# Editing a minibinder against a Parcubacteria HEPN domain-containing protein

The target was a HEPN domain-containing protein from the Parcubacteria group.

Target sequence: MTEKDVKNSIEYWKKTAEHDYKAMLALYKSKEYSNSLFFGHIILEKVLKGLYVKENKQHAPFTHDLSFLNKGIESGLSKVEDKFLDEVNNFNIRARYPDVKFKFYKECTKDFTEGKLKEIELIYKKLWEKLEQ

Starting binder sequence: QDNLRYKLIVFDHGDLPDSSGEIRPMYELALFDKEKDRFKYINGLFTREVAEEVQRLVESGDDEALLRYVKSVEIQ

Backbone model:
Amino acid sequence: MTEKDVKNSIEYWKKTAEHDYKAMLALYKSKEYSNSLFFGHIILEKVLKGLYVKENKQHAPFTHDLSFLNKGIESGLSKVEDKFLDEVNNFNIRARYPDVKFKFYKECTKDFTEGKLKEIELIYKKLWEKLEQ
Amino acid sequence: QDNLRYKLIVFDHGDLPDSSGEIRPMYELALFDKEKDRFKYINGLFTREVAEEVQRLVESGDDEALLRYVKSVEIQ
Repeated sequence: MTEKDVKNSIEYWKKTAEHDYKAMLALYKSKEYSNSLFFGHIILEKVLKGLYVKENKQHAPFTHDLSFLNKGIESGLSKVEDKFLDEVNNFNIRARYPDVKFKFYKECTKDFTEGKLKEIELIYKKLWEKLEQ
Repeated sequence: QDNLRYKLIVFDHGDLPDSSGEIRPMYELALFDKEKDRFKYINGLFTREVAEEVQRLVESGDDEALLRYVKSVEIQ
């Protein structure tokens, strides 16, 4: 990738992550809890892909696996935070897979969702600060 | 079958370039681990042939062969 391509790609990931962060919050406020967690996965994926491009000067790989993306960068996330990325991965698959979508919908209570979103937001802020550097 | 440990999850992404640039049906794959009650991504985007081989290995019940094949085809 050229330096111009790298810069444009990082800006793309930043802008689309910010847009989806607002969507995540709006979905929570509307009591769309499972959909809010699905967007929680999306914003972490986007900021991790932005960091991947910034550090590697290459397009991010096609994957939804947050832990895999994290291994391709120096994020500064702890082992506990990396383990939580695996849990967030499951939000993405469960929200899309018809056989378990209804079960996941019922599991996503207000309290469950609020707790998971707080953890997602803390990781997002850490990664965002690194992306801005 | 119900006694198998893994179930293959397939998401159809439609016609996209493969590794050689040829446009063909491409698939996202994940495994559901019934013992752990968890999904695991198979990292990458795959041809129908790869998806079919993963399915065959899931149905064989040979979990070691399945995981070995998955490791050989997923992105590193």

Nothing was measured in a laboratory: the structures and the effect of every edit were computed by a prediction model.

## The third strand and nearby loops

In the first round, Asp15 to Leu with Phe39 to Tyr yielded a binder predicted to grip the target more firmly than the starting design. Position 15, on the binder's first strand, made no steady contact in either form. On the third strand, Tyr39 kept the backbone hydrogen bond to target Asn90 and the packing against Ile93, Arg94 and Tyr97, but lost Val100. Elsewhere, binder Glu28 gained contacts with target Phe62 and His64, while binder Asn43 lost its hydrogen bond to Asp65. Neither edit could be credited alone, and both were carried forward in the reference, the best design so far.

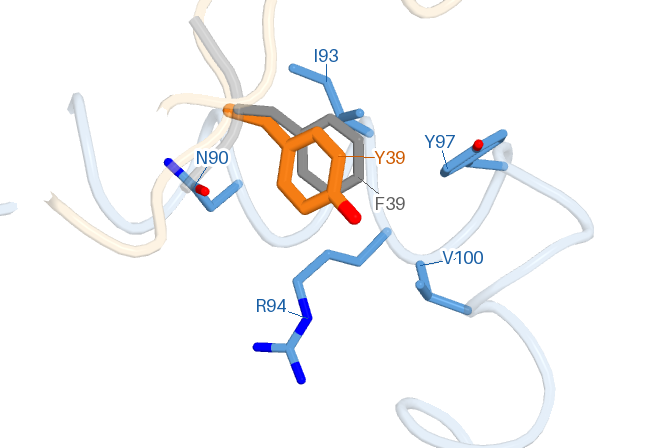
Phe39 to Tyr beside target Asn90, Ile93, Arg94, Tyr97 and Val100, with the old side chain gray, the new one orange and target residues blue. The close-ups each come from a single predicted structure, whose polar contacts are dashed; some don't hold up in repeat predictions, and the text doesn't count them.

Grafting Tyr41 to Gly onto the reference greatly loosened its predicted grip. This third-strand tyrosine had packed against target His64, Asn92 and Ile93 and hydrogen-bonded to Asn92 and Arg96. Glycine only grazed Ile93, presumably leaving a gap where the ring had been.

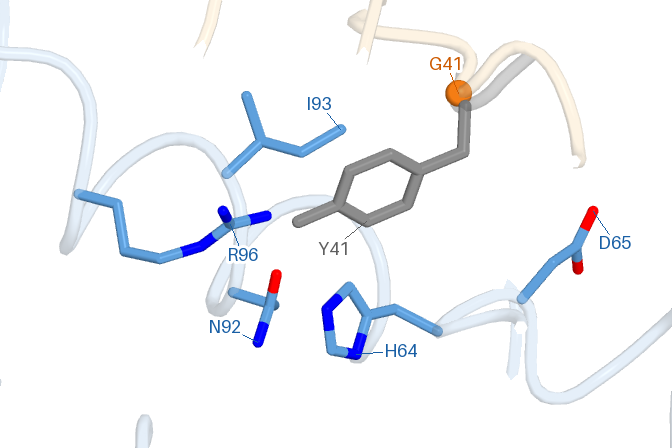
Tyr41 to Gly among target His64, Asp65, Asn92, Ile93 and Arg96.

Against the target, Gly44 to Ser with Ile75 to Leu made for a worse binder in the prediction. Both positions lay in loops. Ser44 added a hydrogen bond to the backbone of target Phe62, which glycine had hardly reached, and Leu75 rested on target Phe68 as isoleucine had. Binder Glu28 lost Phe62 and His64, but the contacts did not single out a cause.

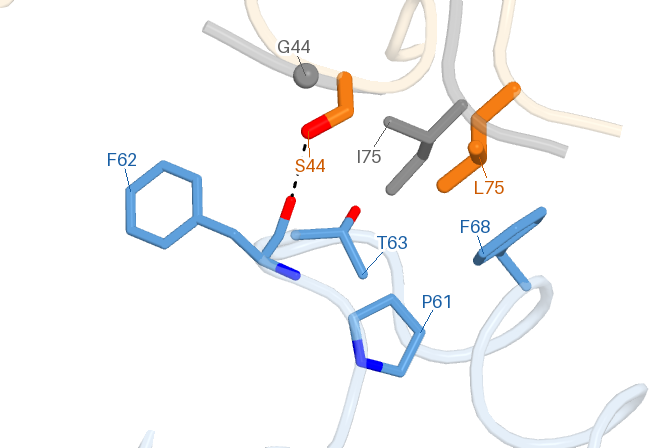
Ile75 to Leu and Gly44 to Ser near target Phe62 and Phe68.

Judged against the reference, the variant combining Phe11 to Trp and Tyr39 to Ile had a far looser predicted hold. It could not be placed on the target with confidence. First-strand Phe11 had lain against target Arg96 and Tyr97, and Tyr39 against Ile93, Arg94 and Tyr97. Crowding at position 11 or the loss of a flat ring at 39 could have been responsible.

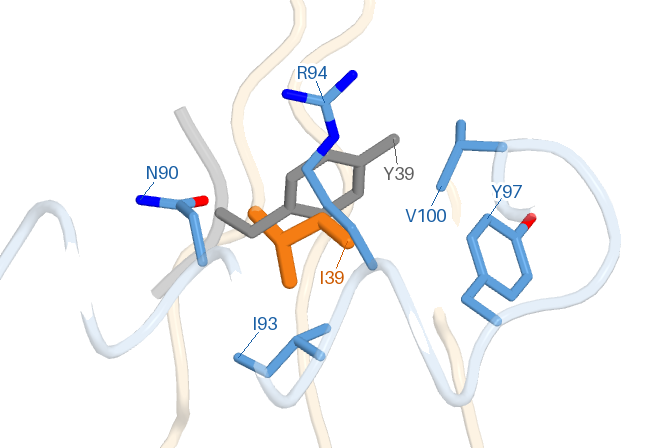
Tyr39 to Ile beside target Ile93, Arg94 and Tyr97.

## The central strand and its surroundings

Introducing Glu28 to Met with Gln76 to Phe brought a steep decline in predicted binding. No reliable bound arrangement emerged. On the second strand, Glu28 had packed on target Phe62, hydrogen-bonded to His64 and formed a salt bridge with Arg96, whereas the terminal Gln76 had only brushed target Phe68. Losing the charge was the likelier cause, although the edits were not separated.

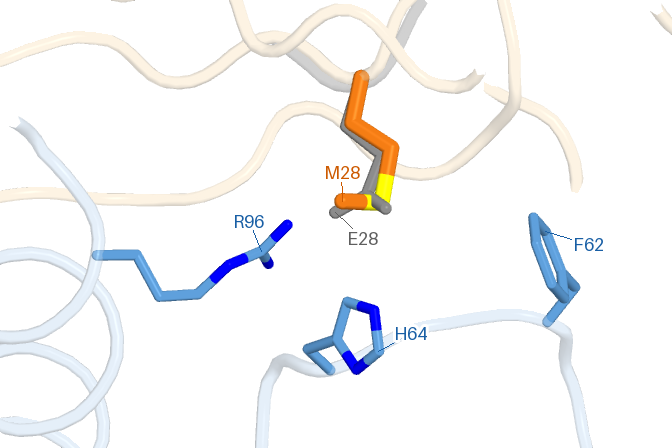
Glu28 to Met beside target Phe62, His64 and Arg96.

The binder bearing His13 to Asn and Glu28 to Asp was predicted to perform about like the reference. Both positions gave up their packing on target Phe62, and first-strand Asn13 made only a glancing contact with Arg96. The shorter Asp28 still bonded to His64 and Arg96, suggesting that its carboxylate mattered more than its length. The pair was not adopted.

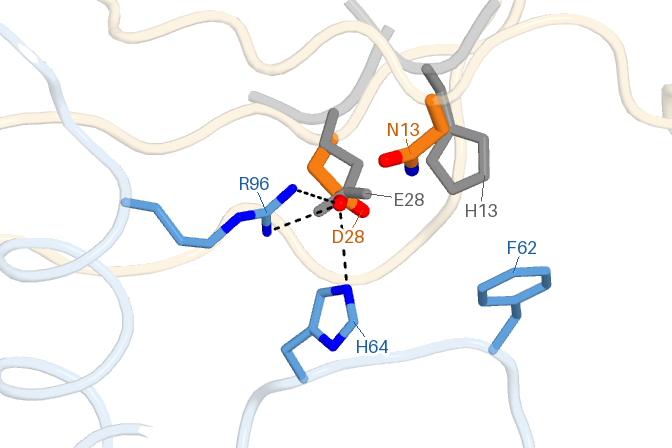
Glu28 to Asp and His13 to Asn near target Phe62, His64 and Arg96.

Glu28 to Tyr alone yielded a binder expected to grip far less firmly than the reference. The ring packed against target Phe62, Thr63 and His64, but the hydrogen bond and salt bridge disappeared, as did binder His13's contact with Phe62. Broader packing apparently could not replace the charge pairing with Arg96.

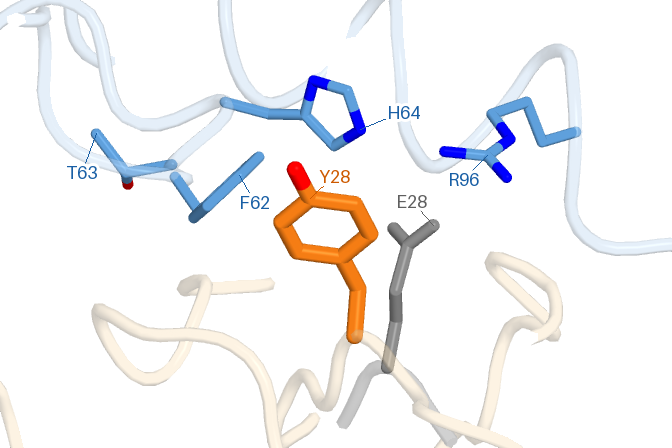
Glu28 to Tyr among target Phe62, Thr63, His64 and Arg96.

Grafting Phe11 to Ile and Arg38 to Asn onto the reference sharply weakened its modelled grip. Ile11 retained target Arg96 but lost Tyr97, and binder Tyr41 stopped packing on Asn92. Third-strand Asn38 gained a hydrogen bond to target Asn90, which arginine had scarcely touched. The missing ring at position 11 was a plausible but unproven cause.

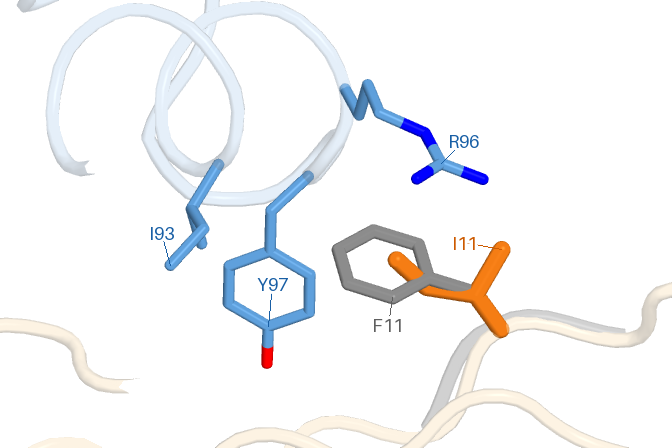
Phe11 to Ile beside target Ile93, Arg96 and Tyr97.

## The C-terminal loop and the sheet

Ile75 to Trp made for a much worse predicted binder against the target. Isoleucine had packed on target Phe68, while the tryptophan variant had no dependable placement. The large indole may not have fitted a space suited to a compact hydrophobic residue.

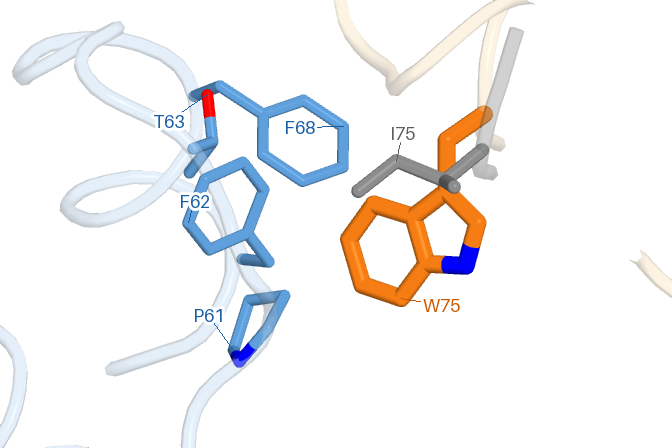
Ile75 to Trp near target Pro61, Phe62, Thr63 and Phe68.

With Glu28 to Trp and Ala30 to Arg, the computed hold was far looser than that of the reference. The model could not settle on a complex. Tryptophan removed the acid facing target Arg96, and arginine put a long, positive side chain where second-strand Ala30 had just reached target Ile93. Either might have disrupted the interface.

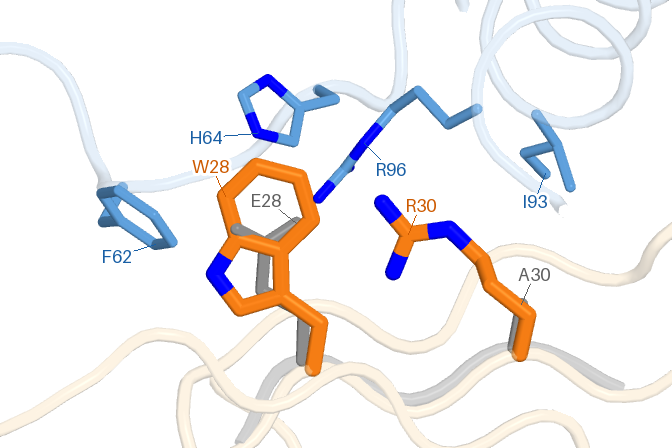
Glu28 to Trp and Ala30 to Arg, laid onto the reference's pose, near target His64, Ile93 and Arg96.

Introducing Glu28 to Asp with Ile75 to Phe produced a large drop in predicted binding. The binder's position again became uncertain. Since Asp28 had been tolerated alongside Asn13, suspicion fell on Phe75, which, like tryptophan, may have been too bulky beside target Phe68.

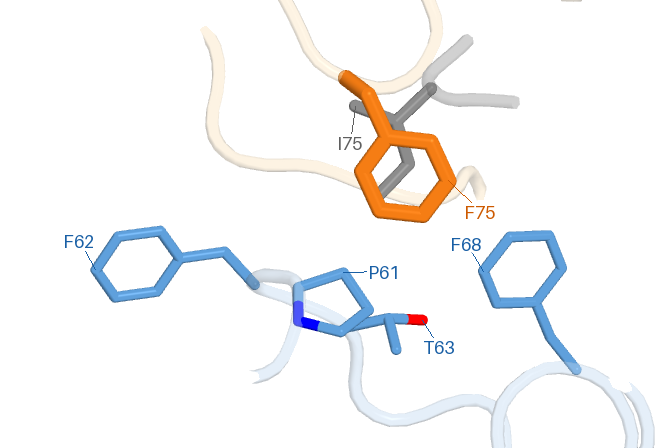
Ile75 to Phe near target Phe62 and Phe68.

The binder bearing Tyr41 to Asp was predicted to underperform the reference by a wide margin. It found no credible pose. Aspartate could not reproduce the ring's packing against target His64, Asn92 and Ile93, and its charge may have been repelled by nearby target Asp65.

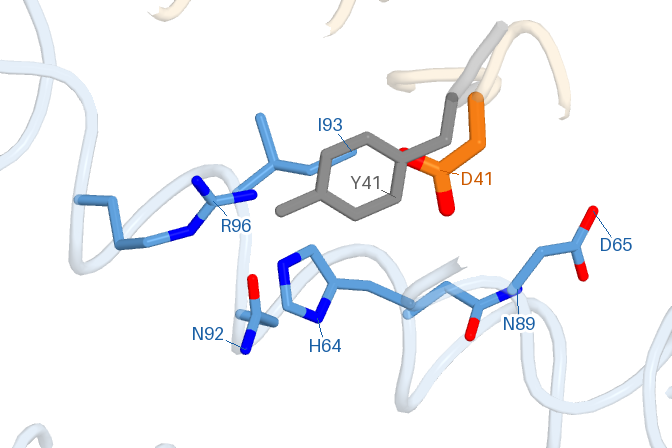
Tyr41 to Asp among target His64, Asp65, Asn92 and Ile93.

## The charged contacts

Glu28 to Arg yielded a binder with a far weaker predicted grip than the reference. No trustworthy complex was obtained. Reversing the charge probably turned the attraction to target Arg96 into repulsion.

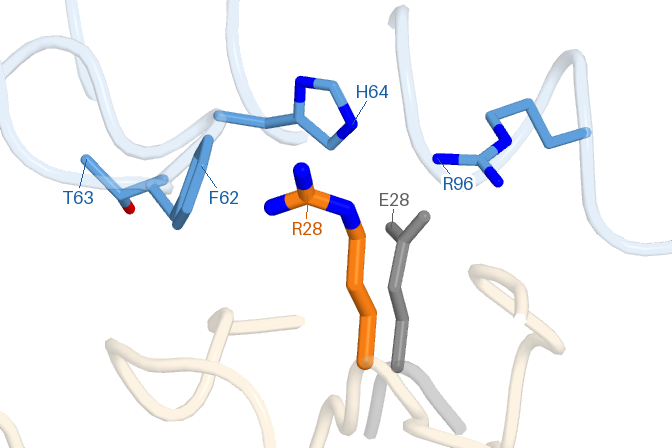
Glu28 to Arg beside target His64 and Arg96.

Grafting Lys7 to Tyr onto the reference severely loosened its expected grip. The first-strand lysine had hydrogen-bonded to target Tyr97 and formed a salt bridge with Asp99. The variant could not be positioned reliably, plausibly because neutral tyrosine offered Asp99 no countercharge.

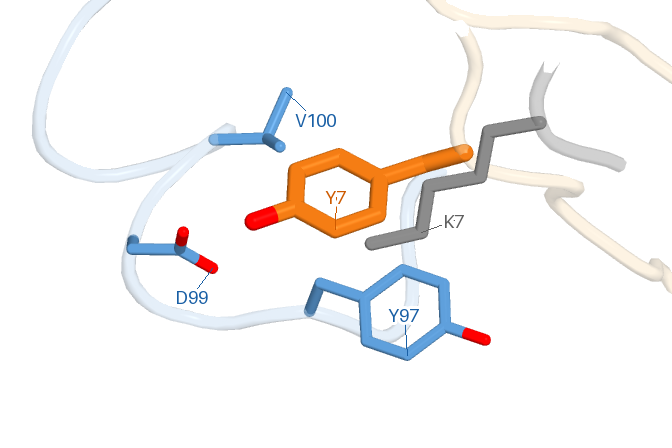
Lys7 to Tyr near target Tyr97, Asp99 and Val100.

Glu28 to Ser made for a far poorer binder in the model. Its placement was also unresolved. Because serine is small and polar, bulk or hydrophobicity alone seemed unlikely to explain the earlier losses at this position. All those variants lacked a negative charge for target Arg96.

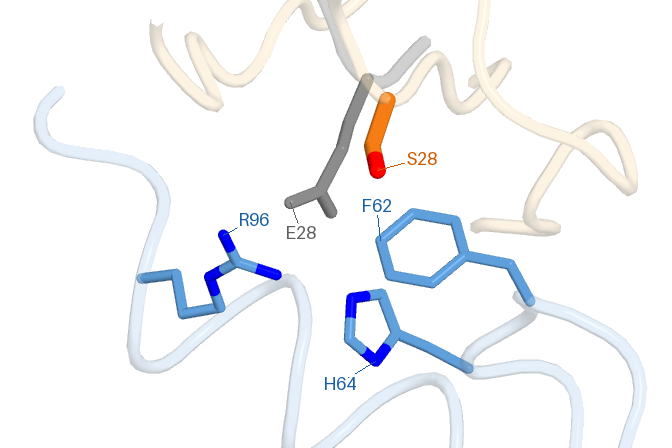
Glu28 to Ser beside target Phe62, His64 and Arg96.

Compared with the reference, the variant with Tyr39 to Arg and Lys40 to Gln had a much looser predicted hold. It yielded no convincing bound structure. Arginine replaced a ring with a positive charge beside target Arg94, while glutamine removed third-strand Lys40's salt bridge to target Asp65. Their contributions could not be separated.

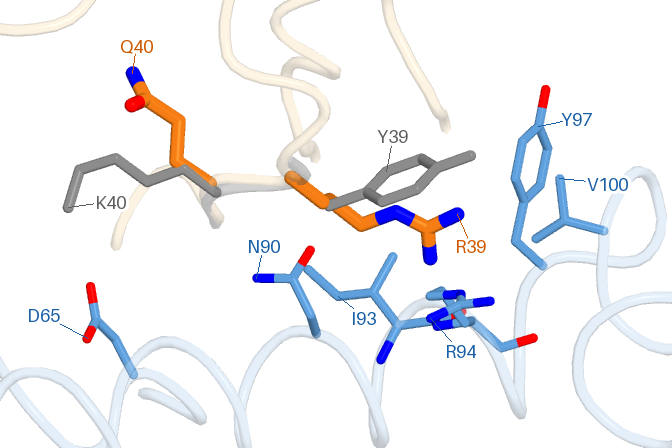
Tyr39 to Arg and Lys40 to Gln, laid onto the reference's pose, near target Asp65, Arg94 and Tyr97.

## Around target His64 and Phe62

Introducing Tyr41 to Phe gave an improvement in predicted binding. Without the hydroxyl, the hydrogen bonds to target Asn92 and Arg96 were lost, but the ring still packed against His64, Asn92 and Ile93 and now also met Asp65 and Asn89. Binder Asn43 regained its hydrogen bond to Asp65, while binder His13 and Glu28 lost Phe62, and Glu28 also lost His64. Taken with the glycine and aspartate results, this suggested that the site rewarded the ring itself, which perhaps sat better without a polar tip. This variant became the reference.

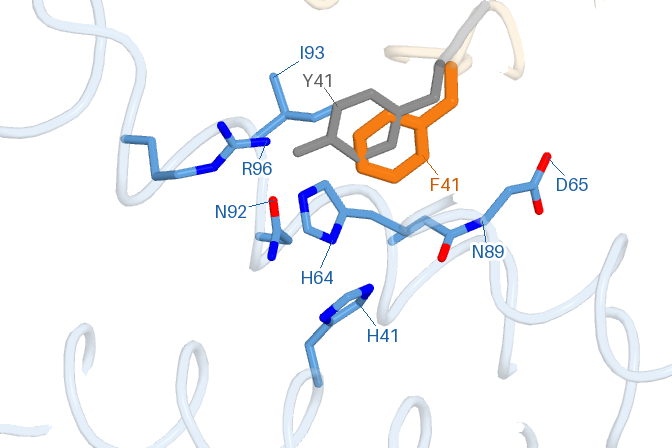
Tyr41 to Phe among target His64, Asp65, Asn89, Asn92 and Ile93.

The binder bearing Gly44 to Leu was predicted to fall far short of the new reference. Glycine had only skimmed target Phe62, and the variant lacked a well-defined pose. As with Ser44, the loop may have had no room for a side chain, or may have needed a backbone conformation that glycine adopts more easily.

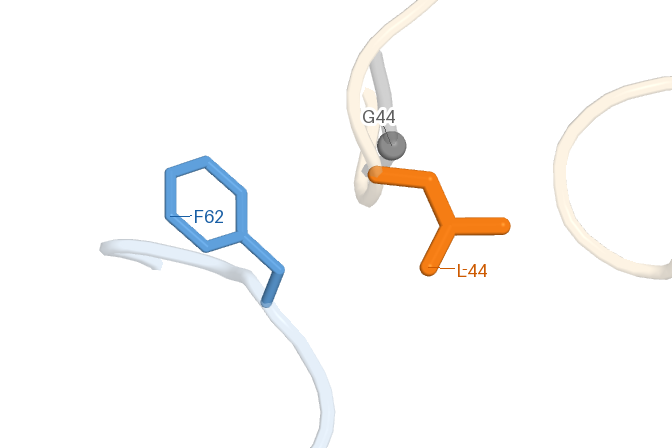
Gly44 to Leu beside target Phe62.

## The interface as a whole

The best design carried Asp15 to Leu, Phe39 to Tyr and Tyr41 to Phe. It had a confidently modelled interface and was predicted to bind far better than the starting design.

Final binder sequence: QDNLRYKLIVFDHGLLPDSSGEIRPMYELALFDKEKDRYKFINGLFTREVAEEVQRLVESGDDEALLRYVKSVEIQ

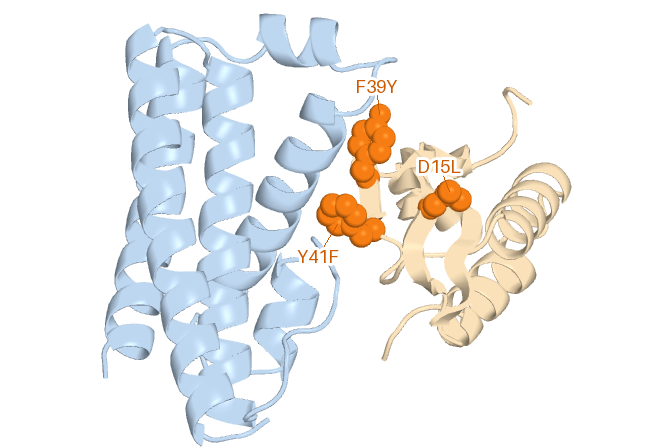
The final complex, with the target pale blue, the binder pale orange and the side chains that differ from the start as orange spheres.

The predictions favored aromatic packing along the target's helical stretch from Asn89 to Arg96 and the adjoining Tyr97. The clearest preference was for Phe at binder position 41. Tyr39 and Phe11 also lay on this surface, although they were only ever edited together with other positions. Two charge pairs appeared essential: an acid at binder position 28 for target Arg96, and Lys7 for target Asp99.

Around these, binder Ile9 packed on target Tyr97, Asn43 hydrogen-bonded to Thr63 and Asp65, and Leu45 rested on Phe62. The predictions favored keeping glycine at binder position 44 and a compact isoleucine at 75 against target Phe68. They disfavored removing the ring at 41, neutralizing or reversing the charge at 28, replacing Lys7 with tyrosine, and placing bulky side chains at 44 or 75.